# Swapping side chains on a minibinder for a drug-export protein

An aspartate sits at the end of an otherwise greasy strand in our target, a fluoroquinolone export ATP-binding protein from Eubacteriales. That charge, the neighboring strands and a few flanking helices form the site for a 72-residue minibinder. Every structure here is computed, and every effect on binding is a prediction, with nothing measured.

Target sequence: MDSGLKNLKYLASIKQGIGADRIWECMELVGLDPNSRKPVGKYSLGMRQRLGIAQAIMENPEILILDEPMNGLDNHGVEDIRSLLLGLKKEGKTIIIASHSAEDIDILCDAVYEMDAGMIRLVR

Starting binder: MELPKILIVVSKDSFSSGDKDRRAFLKFVAVLAKKLEKRGYSFSVLGLEGEPYESDPDYEEIAKEFEEFISR

This is the structural model for those sequences.
């Protein structure tokens, strides 16, 4: 029964270059409490989504590919993650998002591609 | 100055588990990830566990265009 912080520390131990300060920072960025002792098994869908985003960003990747990153989040959580993603963009990251949210498209995107019948094309 | 980019891929119909467009997106990402690794880019992927990778020539061409776009 592991906390979110312990879970990320385990995953970080498999990959070099990820220290505890980075993990703590990433949990805060996604709106999770790094001090929480709550086991991940008791996380809500939104908390699990946030933990997944923290895991994805803790490696400090140049490119981030996110499938429905807002899924499971309430309105406050969506605002938090939008701010995080815009911040990562300002840091020079490239972000590819699968989404069906017109609001996310309006707020976040620089380019929109449409997938239809297995074909992808630039639409704006 | 090269600006960072946020790209959104949307489905015309619905974007749910088992949907054709979601499967197509997964294949596209698999091809793109292979190309990014070959070029030495670091990347992370959220939410794409499941189906085995399947190569598809249509996605290879599209992924090449994305690779060129993000590598400038």
């Amino acid at each position: 029964m592991d906390s979110g912080l312990k879970n990320l520390k385990y995953l970080a131990s498999i990959k070099q270059g990820i220290g505890a300060d980075r993990i703590w920072e990433c949990m805060e960025l996604v709106g999770l409490d790094p001090n929480s002792r709550k086991p991940v098994g008791k996380y809500s869908l939104g908390m699990r989504q946030r933990l997944g985003i923290a895991q994805a960003i803790m490696e400090n990747p140049e490119i981030l590919i996110l499938d429905e990153p807002m899924n499971g989040l309430d309105n406050h959580g969506v605002e938090d993650i939008r701010s995080l993603l815009l911040g990562l963009k300002k840091e020079g990251k490239t972000i590819i998002i699968a989404s069906h949210s017109a609001e996310d498209i309006d707020i976040l995107c620089d380019a929109v591609y449409e997938m239809d019948a297995g074909m992808i094309r630039l639409v704006r | 100055m090269e600006l960072p980019k946020i790209l959104i891929v949307v489905s015309k119909d619905s974007f749910s588990s088992g949907d054709k467009d979601r499967r197509a997106f997964l294949k596209f990402v698999a091809v793109l990830a292979k190309k990014l690794e070959k070029r030495g880019y670091s990347f992370s992927v959220l939410g794409l566990e499941g189906e085995p990778y399947e190569s598809d020539p249509d996605y290879e061409e599209i992924a090449k265009e994305f690779e060129e776009f993000i590598s400038r």

The binder begins with two strands paired against the target's strands, while two helices supply further side-chain contacts. Each trial makes swaps in the binder and is compared with the parent sequence, meaning the best design so far.

## Trial 1

Ile6Ala, Phe43Val and Ile70Phe together leave predicted binding about the same, so the parent sequence stays. In the binder's opening loop, Ala6 gives up contact with target Ile95, Leu108 and Cys109. Val43, on the second strand, adds target Ile65, while Phe70, on the second helix, trades target Ile63 for Ile96. Hydrophobic losses and gains may cancel.

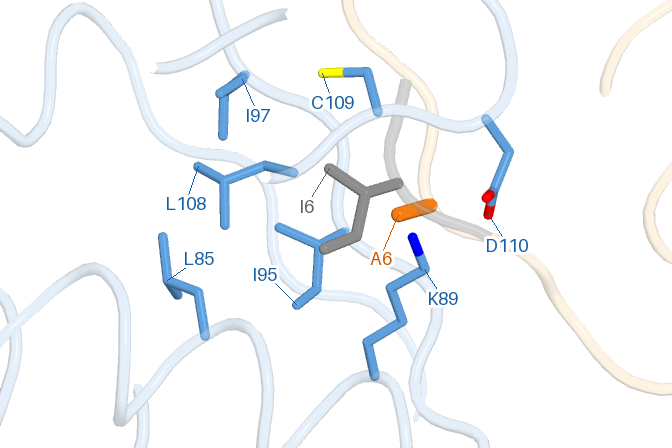
Ile6Ala near target Lys89, Ile95 and Leu108, with the old side chain gray, the new one orange and target residues blue. The close-ups each come from a single predicted structure, whose polar contacts are dashed; only those that persist from model to model count as bonds in the text.

## Trial 2

Ser11Phe is predicted to strengthen binding and enters the parent sequence. On the first strand, serine only grazes target Met115. Phenylalanine rests against both Met115 and Ala98, and its backbone hydrogen-bonds with target Ser99. The gain probably comes from this closer fit and added strand pairing.

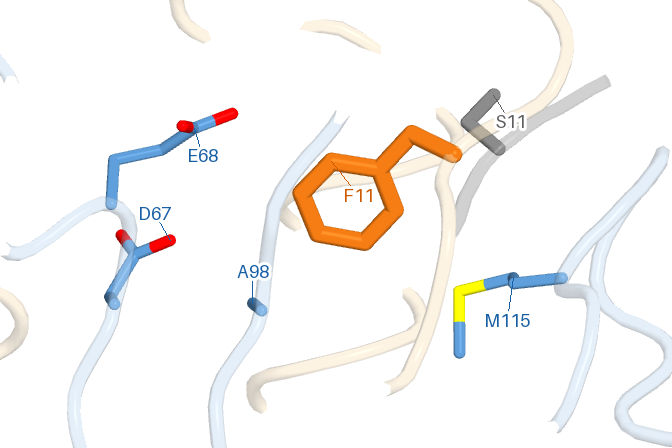
Ser11Phe beside target Ala98 and Met115.

## Trial 3

Leu36Trp with Ser44Phe is predicted to weaken binding, and both are dropped. Trp36, on the first helix, adds target Ile96 to its Ile63 contact. Phe44, on the second strand, loses serine's hydrogen bond to the backbone of target Ala56 and reaches polar Gln55 and Glu59. Binder Ile70 also loses its contacts, so the two large rings may be crowding the interface.

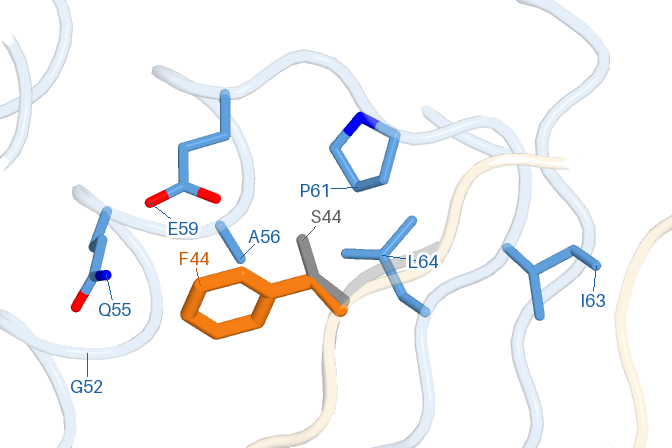
Ser44Phe among target Gln55, Ala56, Glu59 and Pro61.

## Trial 4

Ile6Met, Val10Ala and Leu32Phe make no real difference to predicted binding and are not kept. Met6 reaches target Leu85 and Ile97 but loses the backbone bond to Ala111. On the first strand, Ala10 touches target Ile105 as valine does, and Phe32, on the first helix, meets target Ile65 and Ile96 more fully than leucine. The extra hydrophobic contact brings no net benefit.

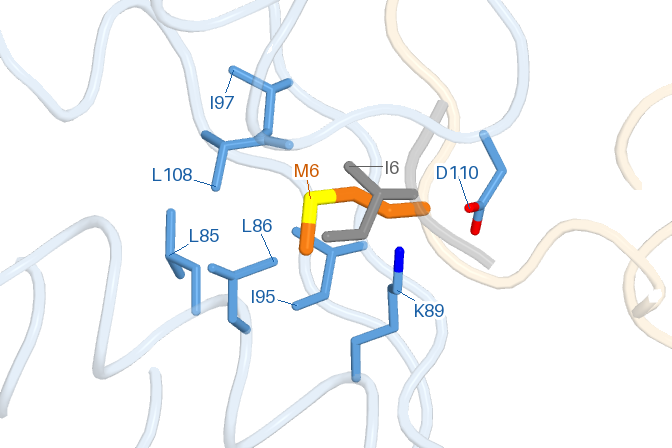
Ile6Met near target Leu85, Lys89, Ile95 and Ile97.

## Trial 5

Ala24Gly with Phe25Val is predicted to weaken binding sharply, and the pair is discarded. In the parent sequence, both first-helix residues touch target Met115, and Phe25 also covers Ile65 and Ala98. The variant yields no reliable complex, so its contacts are unknown. Losing the ring could leave a cavity, and both glycine and valine are poorer helix formers than the residues they replace.

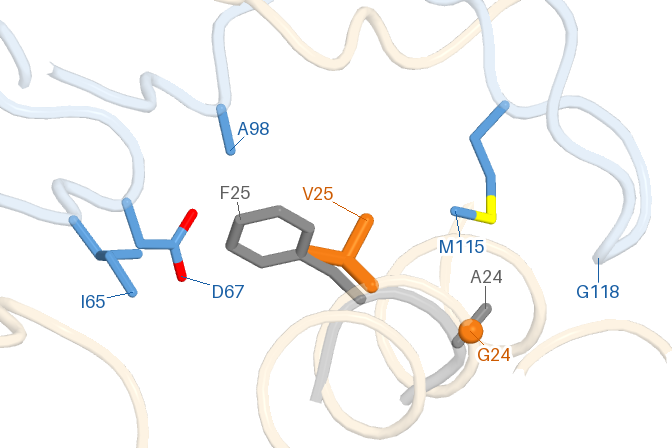
Phe25Val and Ala24Gly, with target Ile65, Ala98 and Met115.

## Trial 6

Leu46Phe leaves predicted binding essentially unchanged and is set aside. This second-strand position lies against target Gly52, Ile53 and Leu66, with backbone bonds to Ile65 and Asp67. The ring preserves all of that and adds target Gln49, suggesting that either hydrophobic side chain fits.

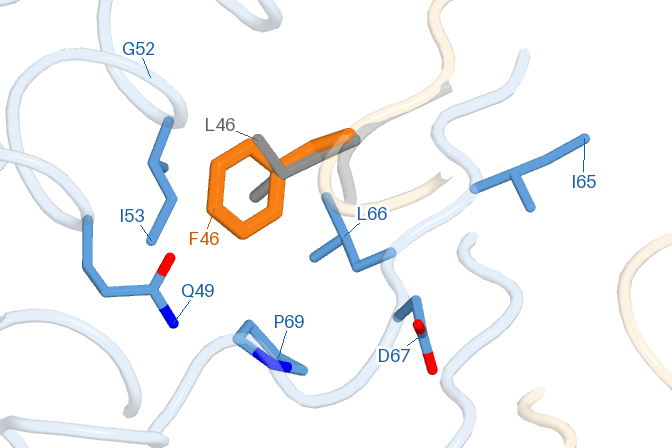
Leu46Phe beside target Gln49, Gly52, Ile53 and Leu66.

## Trial 7

With Lys5Arg, Lys12Gln and Ala24Ser, predicted binding holds steady, as does the parent sequence. Arg5 keeps the loop's backbone bond to target Ile95. On the first strand, Gln12 exchanges lysine's contacts with target Met115 and Asp116 for a hydrogen bond to Glu114. Ser24 still touches Met115, so a small polar residue seems acceptable there.

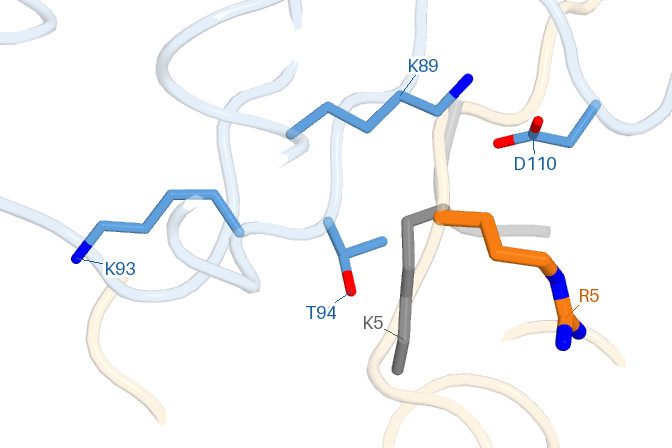
Lys5Arg near target Lys89, Lys93, Thr94 and Asp110.

## Trial 8

Val10Ala and Gly40Asn are predicted to strengthen binding, and both carry forward. Ala10 retains its backbone bonds to target Tyr113 and Met115 but loses valine's contact with Ile105. Asn40, in a loop, skims target Glu62 just as glycine does. The contacts do not explain the gain, and neither swap is tested alone.

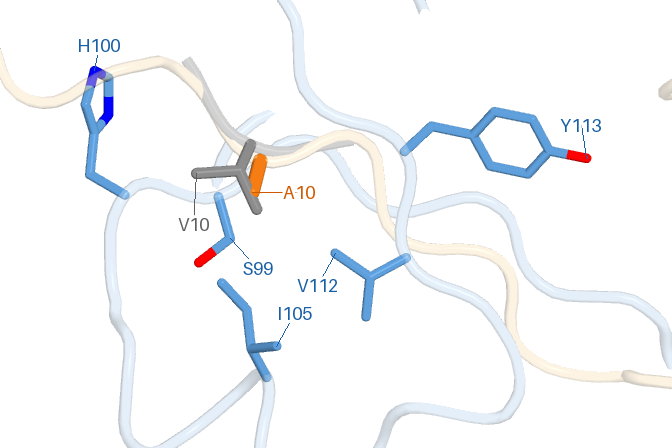
Val10Ala near target Ile105, Val112 and Tyr113.

## Trial 9

Glu2Ala, Phe25Trp and Ser44Glu are predicted to strengthen binding and join the parent sequence. Position 2 makes no lasting contact before or after. Trp25 keeps phenylalanine's hold on target Ile65 and Ala98 and adds a hydrogen bond to Asp67, which an indole NH can donate and a phenyl ring cannot.

Glu44 preserves the strand pairing but loses the bond to target Ala56 and sits near the like-charged Glu59. Tryptophan offers the most attractive explanation, though the credit belongs to the set.

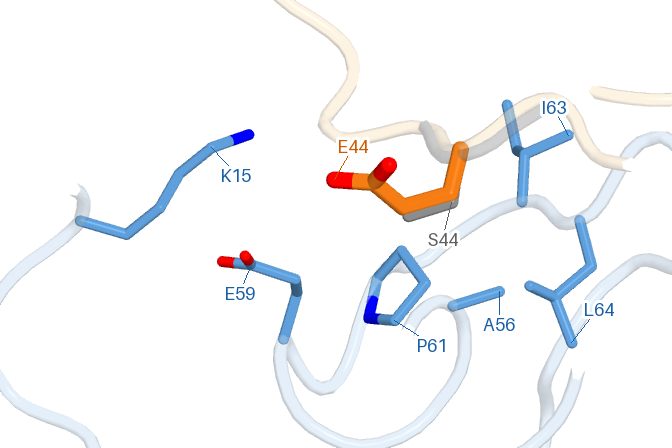
Ser44Glu near target Ala56, Glu59 and Pro61.

## Trial 10

Phe15Tyr has no appreciable effect on predicted binding and is not retained. Neither ring makes steady contact with the target from this loop, so the added hydroxyl apparently has no partner there.

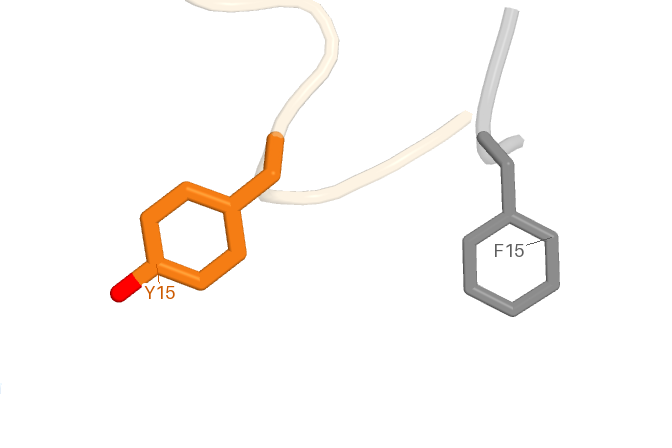
Phe15Tyr, with the old binder laid onto the new pose and no target residue close enough to draw.

## Trial 11

Phe11Thr, Phe28Leu and Glu65Lys leave predicted binding level with the parent sequence, which stands. Thr11 loses target Ala98 and His100, but keeps the Met115 contact and Ser99 backbone bond and adds a hydrogen bond to Glu68. A ring therefore seems dispensable if those shared contacts survive. Leu28, on the first helix, still meets target Ile120, while Lys65, on the second, gives up glutamate's hydrogen bond to target Tyr113.

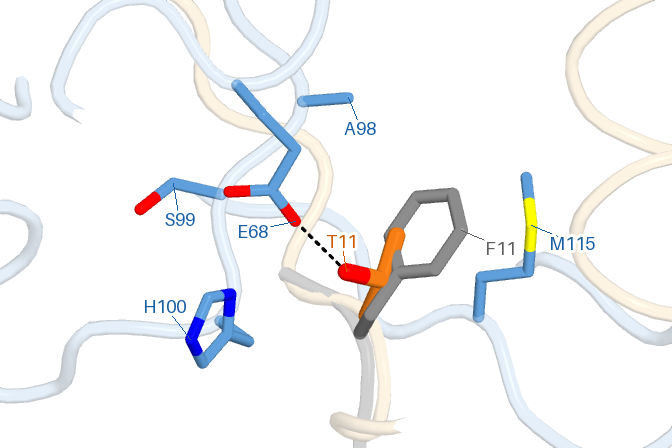
Phe11Thr among target Glu68, Ala98, Ser99 and Met115.

## Trial 12

Arg22Ala with Tyr41Leu is predicted to weaken binding severely, and neither is kept. Alanine removes the first helix's salt bridge to target Asp67, and binder Trp25 loses its hydrogen bond to the same aspartate. Leu41, in a loop, touches target Ile63 as tyrosine does, although binder Ser42 loses a hydrogen bond to target Glu62. Leaving the aspartate without its side-chain partners is the likelier cost.

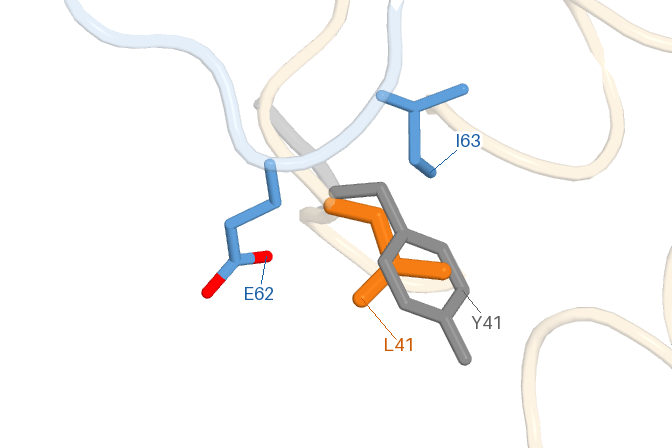
Tyr41Leu beside target Glu62 and Ile63.

## Trial 13

Ile6Gly, Asp13Gly, Phe15Tyr and Leu46Phe are predicted to strengthen binding, and all enter the parent sequence. Gly6 surrenders isoleucine's contacts with target Lys89, Ile95, Ile97 and Leu108. Gly13, ending the first strand, only brushes the target, as aspartate does. Tyr15 stays clear, and Phe46 again reaches target Gln49.

The first strand also slides: binder Leu7 now pairs with target Lys93 and Ile95 instead of Ile95 and Ile97, and binder Ile8 reaches target Leu85. Since Phe15Tyr and Leu46Phe were each neutral alone, the glycines may be enabling a better alignment, though no trial isolates them.

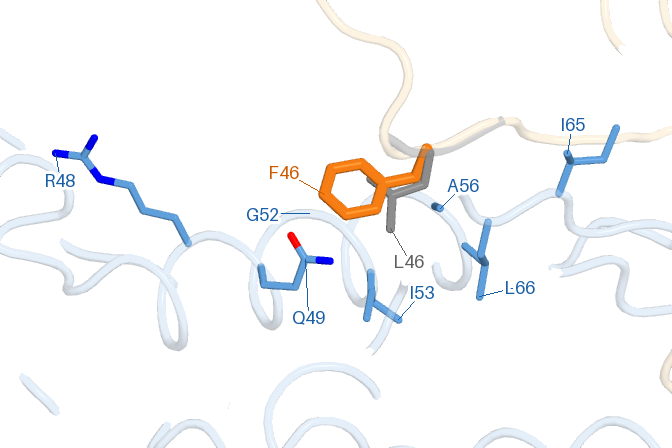
Leu46Phe among target Gln49, Gly52, Ile53 and Leu66.

## Trial 14

Gly6Asn, Ser14Asp, Trp25Phe and Tyr41Leu produce no clear shift in predicted binding and are left behind. Asn6 touches target Gly92, while Asp14 loses the loop serine's hydrogen bonds to target Met115 and Asp116. Phe25 keeps target Ile65, Ile96 and Ala98 but lets go of Asp67 and Met115, so tryptophan's hydrogen bond looks optional. Leu41 still meets target Ile63, and its tolerance here points further toward Arg22Ala as the problem in trial 12.

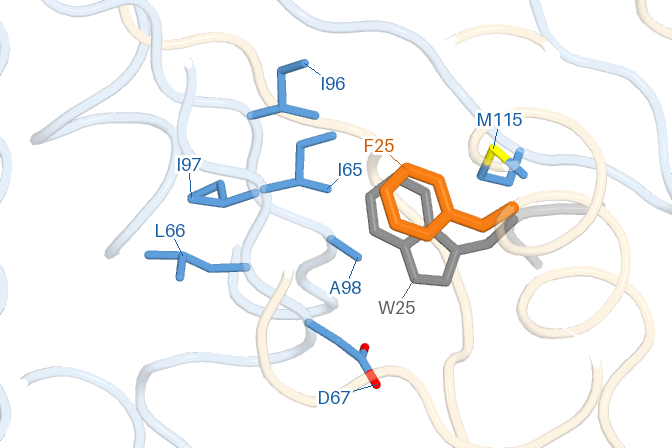
Trp25Phe near target Ile65, Asp67, Ile96 and Ala98.

## Trial 15

Ile62Arg is predicted to weaken binding greatly and is rejected. Both side chains reach target Ile120 from the second helix, and the only contact lost is between binder Lys12 and target Val112. That hardly explains so large a drop. Arginine may bring a charge into a hydrophobic seam, or disturb the binder's own packing.

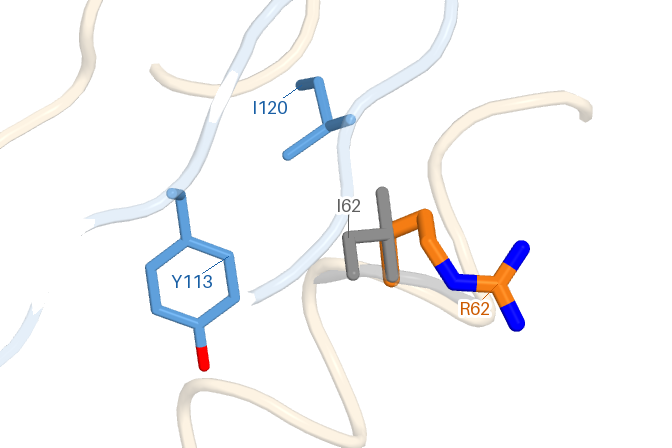
Ile62Arg beside target Tyr113 and Ile120.

## Trial 16

Gly6Arg, Leu7Phe, Ser14Asp and Phe66Leu leave predicted binding much as it was, and none carries forward. Arg6 hydrogen-bonds to the backbone of target Lys90. Phe7 gains target Thr94 but loses the backbone bond to Lys93. Asp14 again detaches from target Asp116, as like charges might, and Leu66, on the second helix, keeps target Tyr113 but loses Ile96. These trades appear to balance.

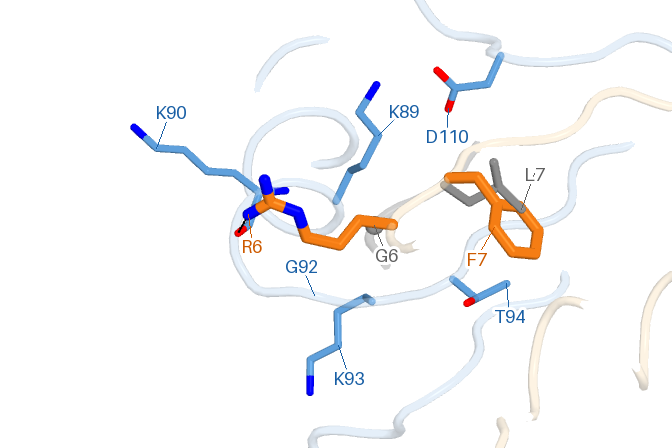
Leu7Phe and Gly6Arg near target Lys89, Lys90, Thr94 and Asp110.

## Trial 17

Lys12Glu with Ile62Leu is predicted to weaken binding, so the parent sequence remains. Glu12 keeps its backbone bonds to target Tyr113 and Met115 and its contact with Ile105, but loses Val112. Leu62 touches target Ile120 as isoleucine does. An acid may be unwelcome along a target strand bearing Glu114 and Asp116, or leucine's different branching may fit poorly.

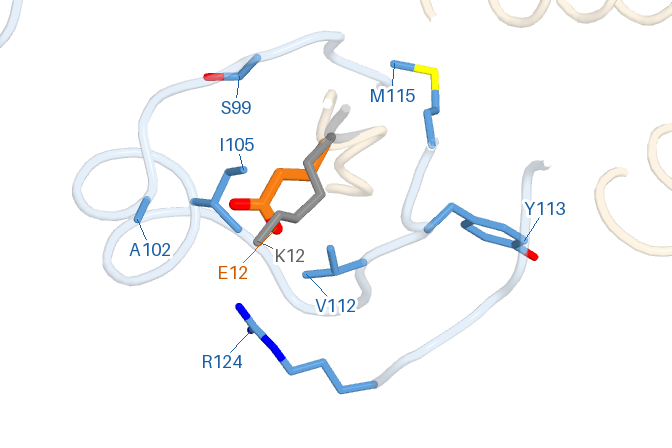
Lys12Glu near target Ile105, Val112, Tyr113 and Met115.

## Trial 18

Leu7Glu, Lys12Glu and Ile62Leu are predicted to weaken binding and are discarded. Glu7 loses the backbone bond to target Lys93 and places a negative charge beside Asp110. Glu12 again loses target Val112, while Leu62 adds Tyr113. Repulsion may contribute, but the swaps at 12 and 62 already produce a predicted decline without Glu7.

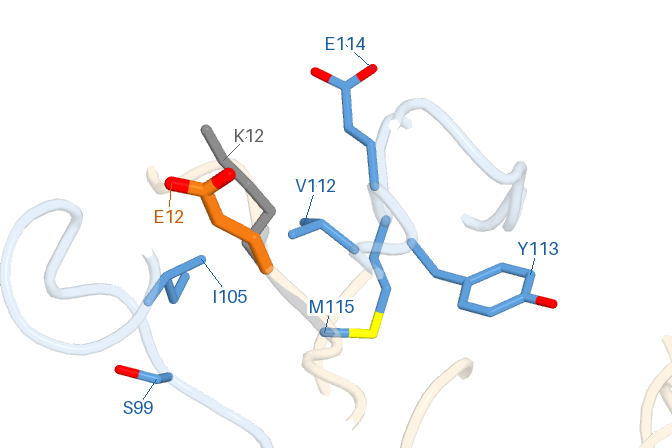
Lys12Glu near target Ile105, Val112 and Glu114.

## What this target wants from a binder

The best design comes from trial 13 and is predicted to bind far more strongly than the start, with a confidently modelled interface. It carries Glu2Ala, Ile6Gly, Val10Ala, Ser11Phe, Asp13Gly, Phe15Tyr, Phe25Trp, Gly40Asn, Ser44Glu and Leu46Phe.

Final binder: MALPKGLIVAFKGSYSSGDKDRRAWLKFVAVLAKKLEKRNYSFEVFGLEGEPYESDPDYEEIAKEFEEFISR

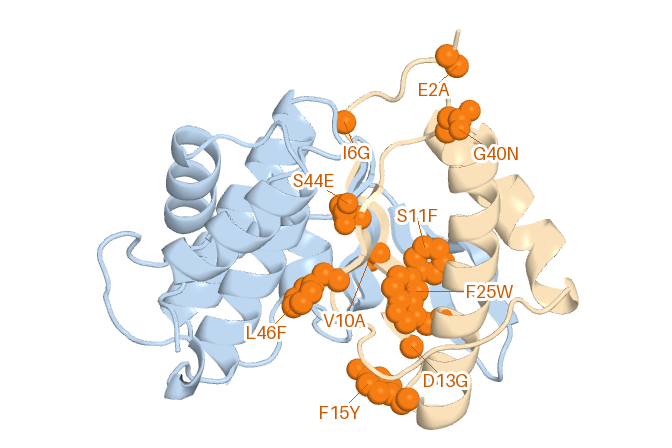
The final complex, with the target pale blue, the binder pale orange and side chains that differ from the start as orange spheres.

The predictions favor a binder built on strand pairing. Binder positions 7 to 12 run between the target's Lys93–Ser99 and Asp110–Met115 stretches, and positions 42 to 46 follow target Glu62–Asp67. The first strand is mostly hydrophobic, with Ile8 against target Leu85 and Leu108 and a small alanine at 10. Position 11 does better with phenylalanine than serine, although threonine is tolerated in combination. Position 46 accepts leucine or phenylalanine.

On the helices, the predictions favor arginine at 22 to pair with target Asp67, an aromatic ring at 25 over target Ile65 and Ala98, and isoleucine at 62 against target Ile120. Position 6 accepts many side chains, and position 15 is indifferent to phenylalanine or tyrosine.

The clearest thing to avoid is arginine at 62. Grouped swaps also argue against removing Arg22, shrinking 24 and 25 together, putting large rings at both 36 and 44, or combining glutamate at 12 with leucine at 62. Extra hydrophobic bulk often leaves predicted binding unchanged, so its placement appears to matter more than its amount.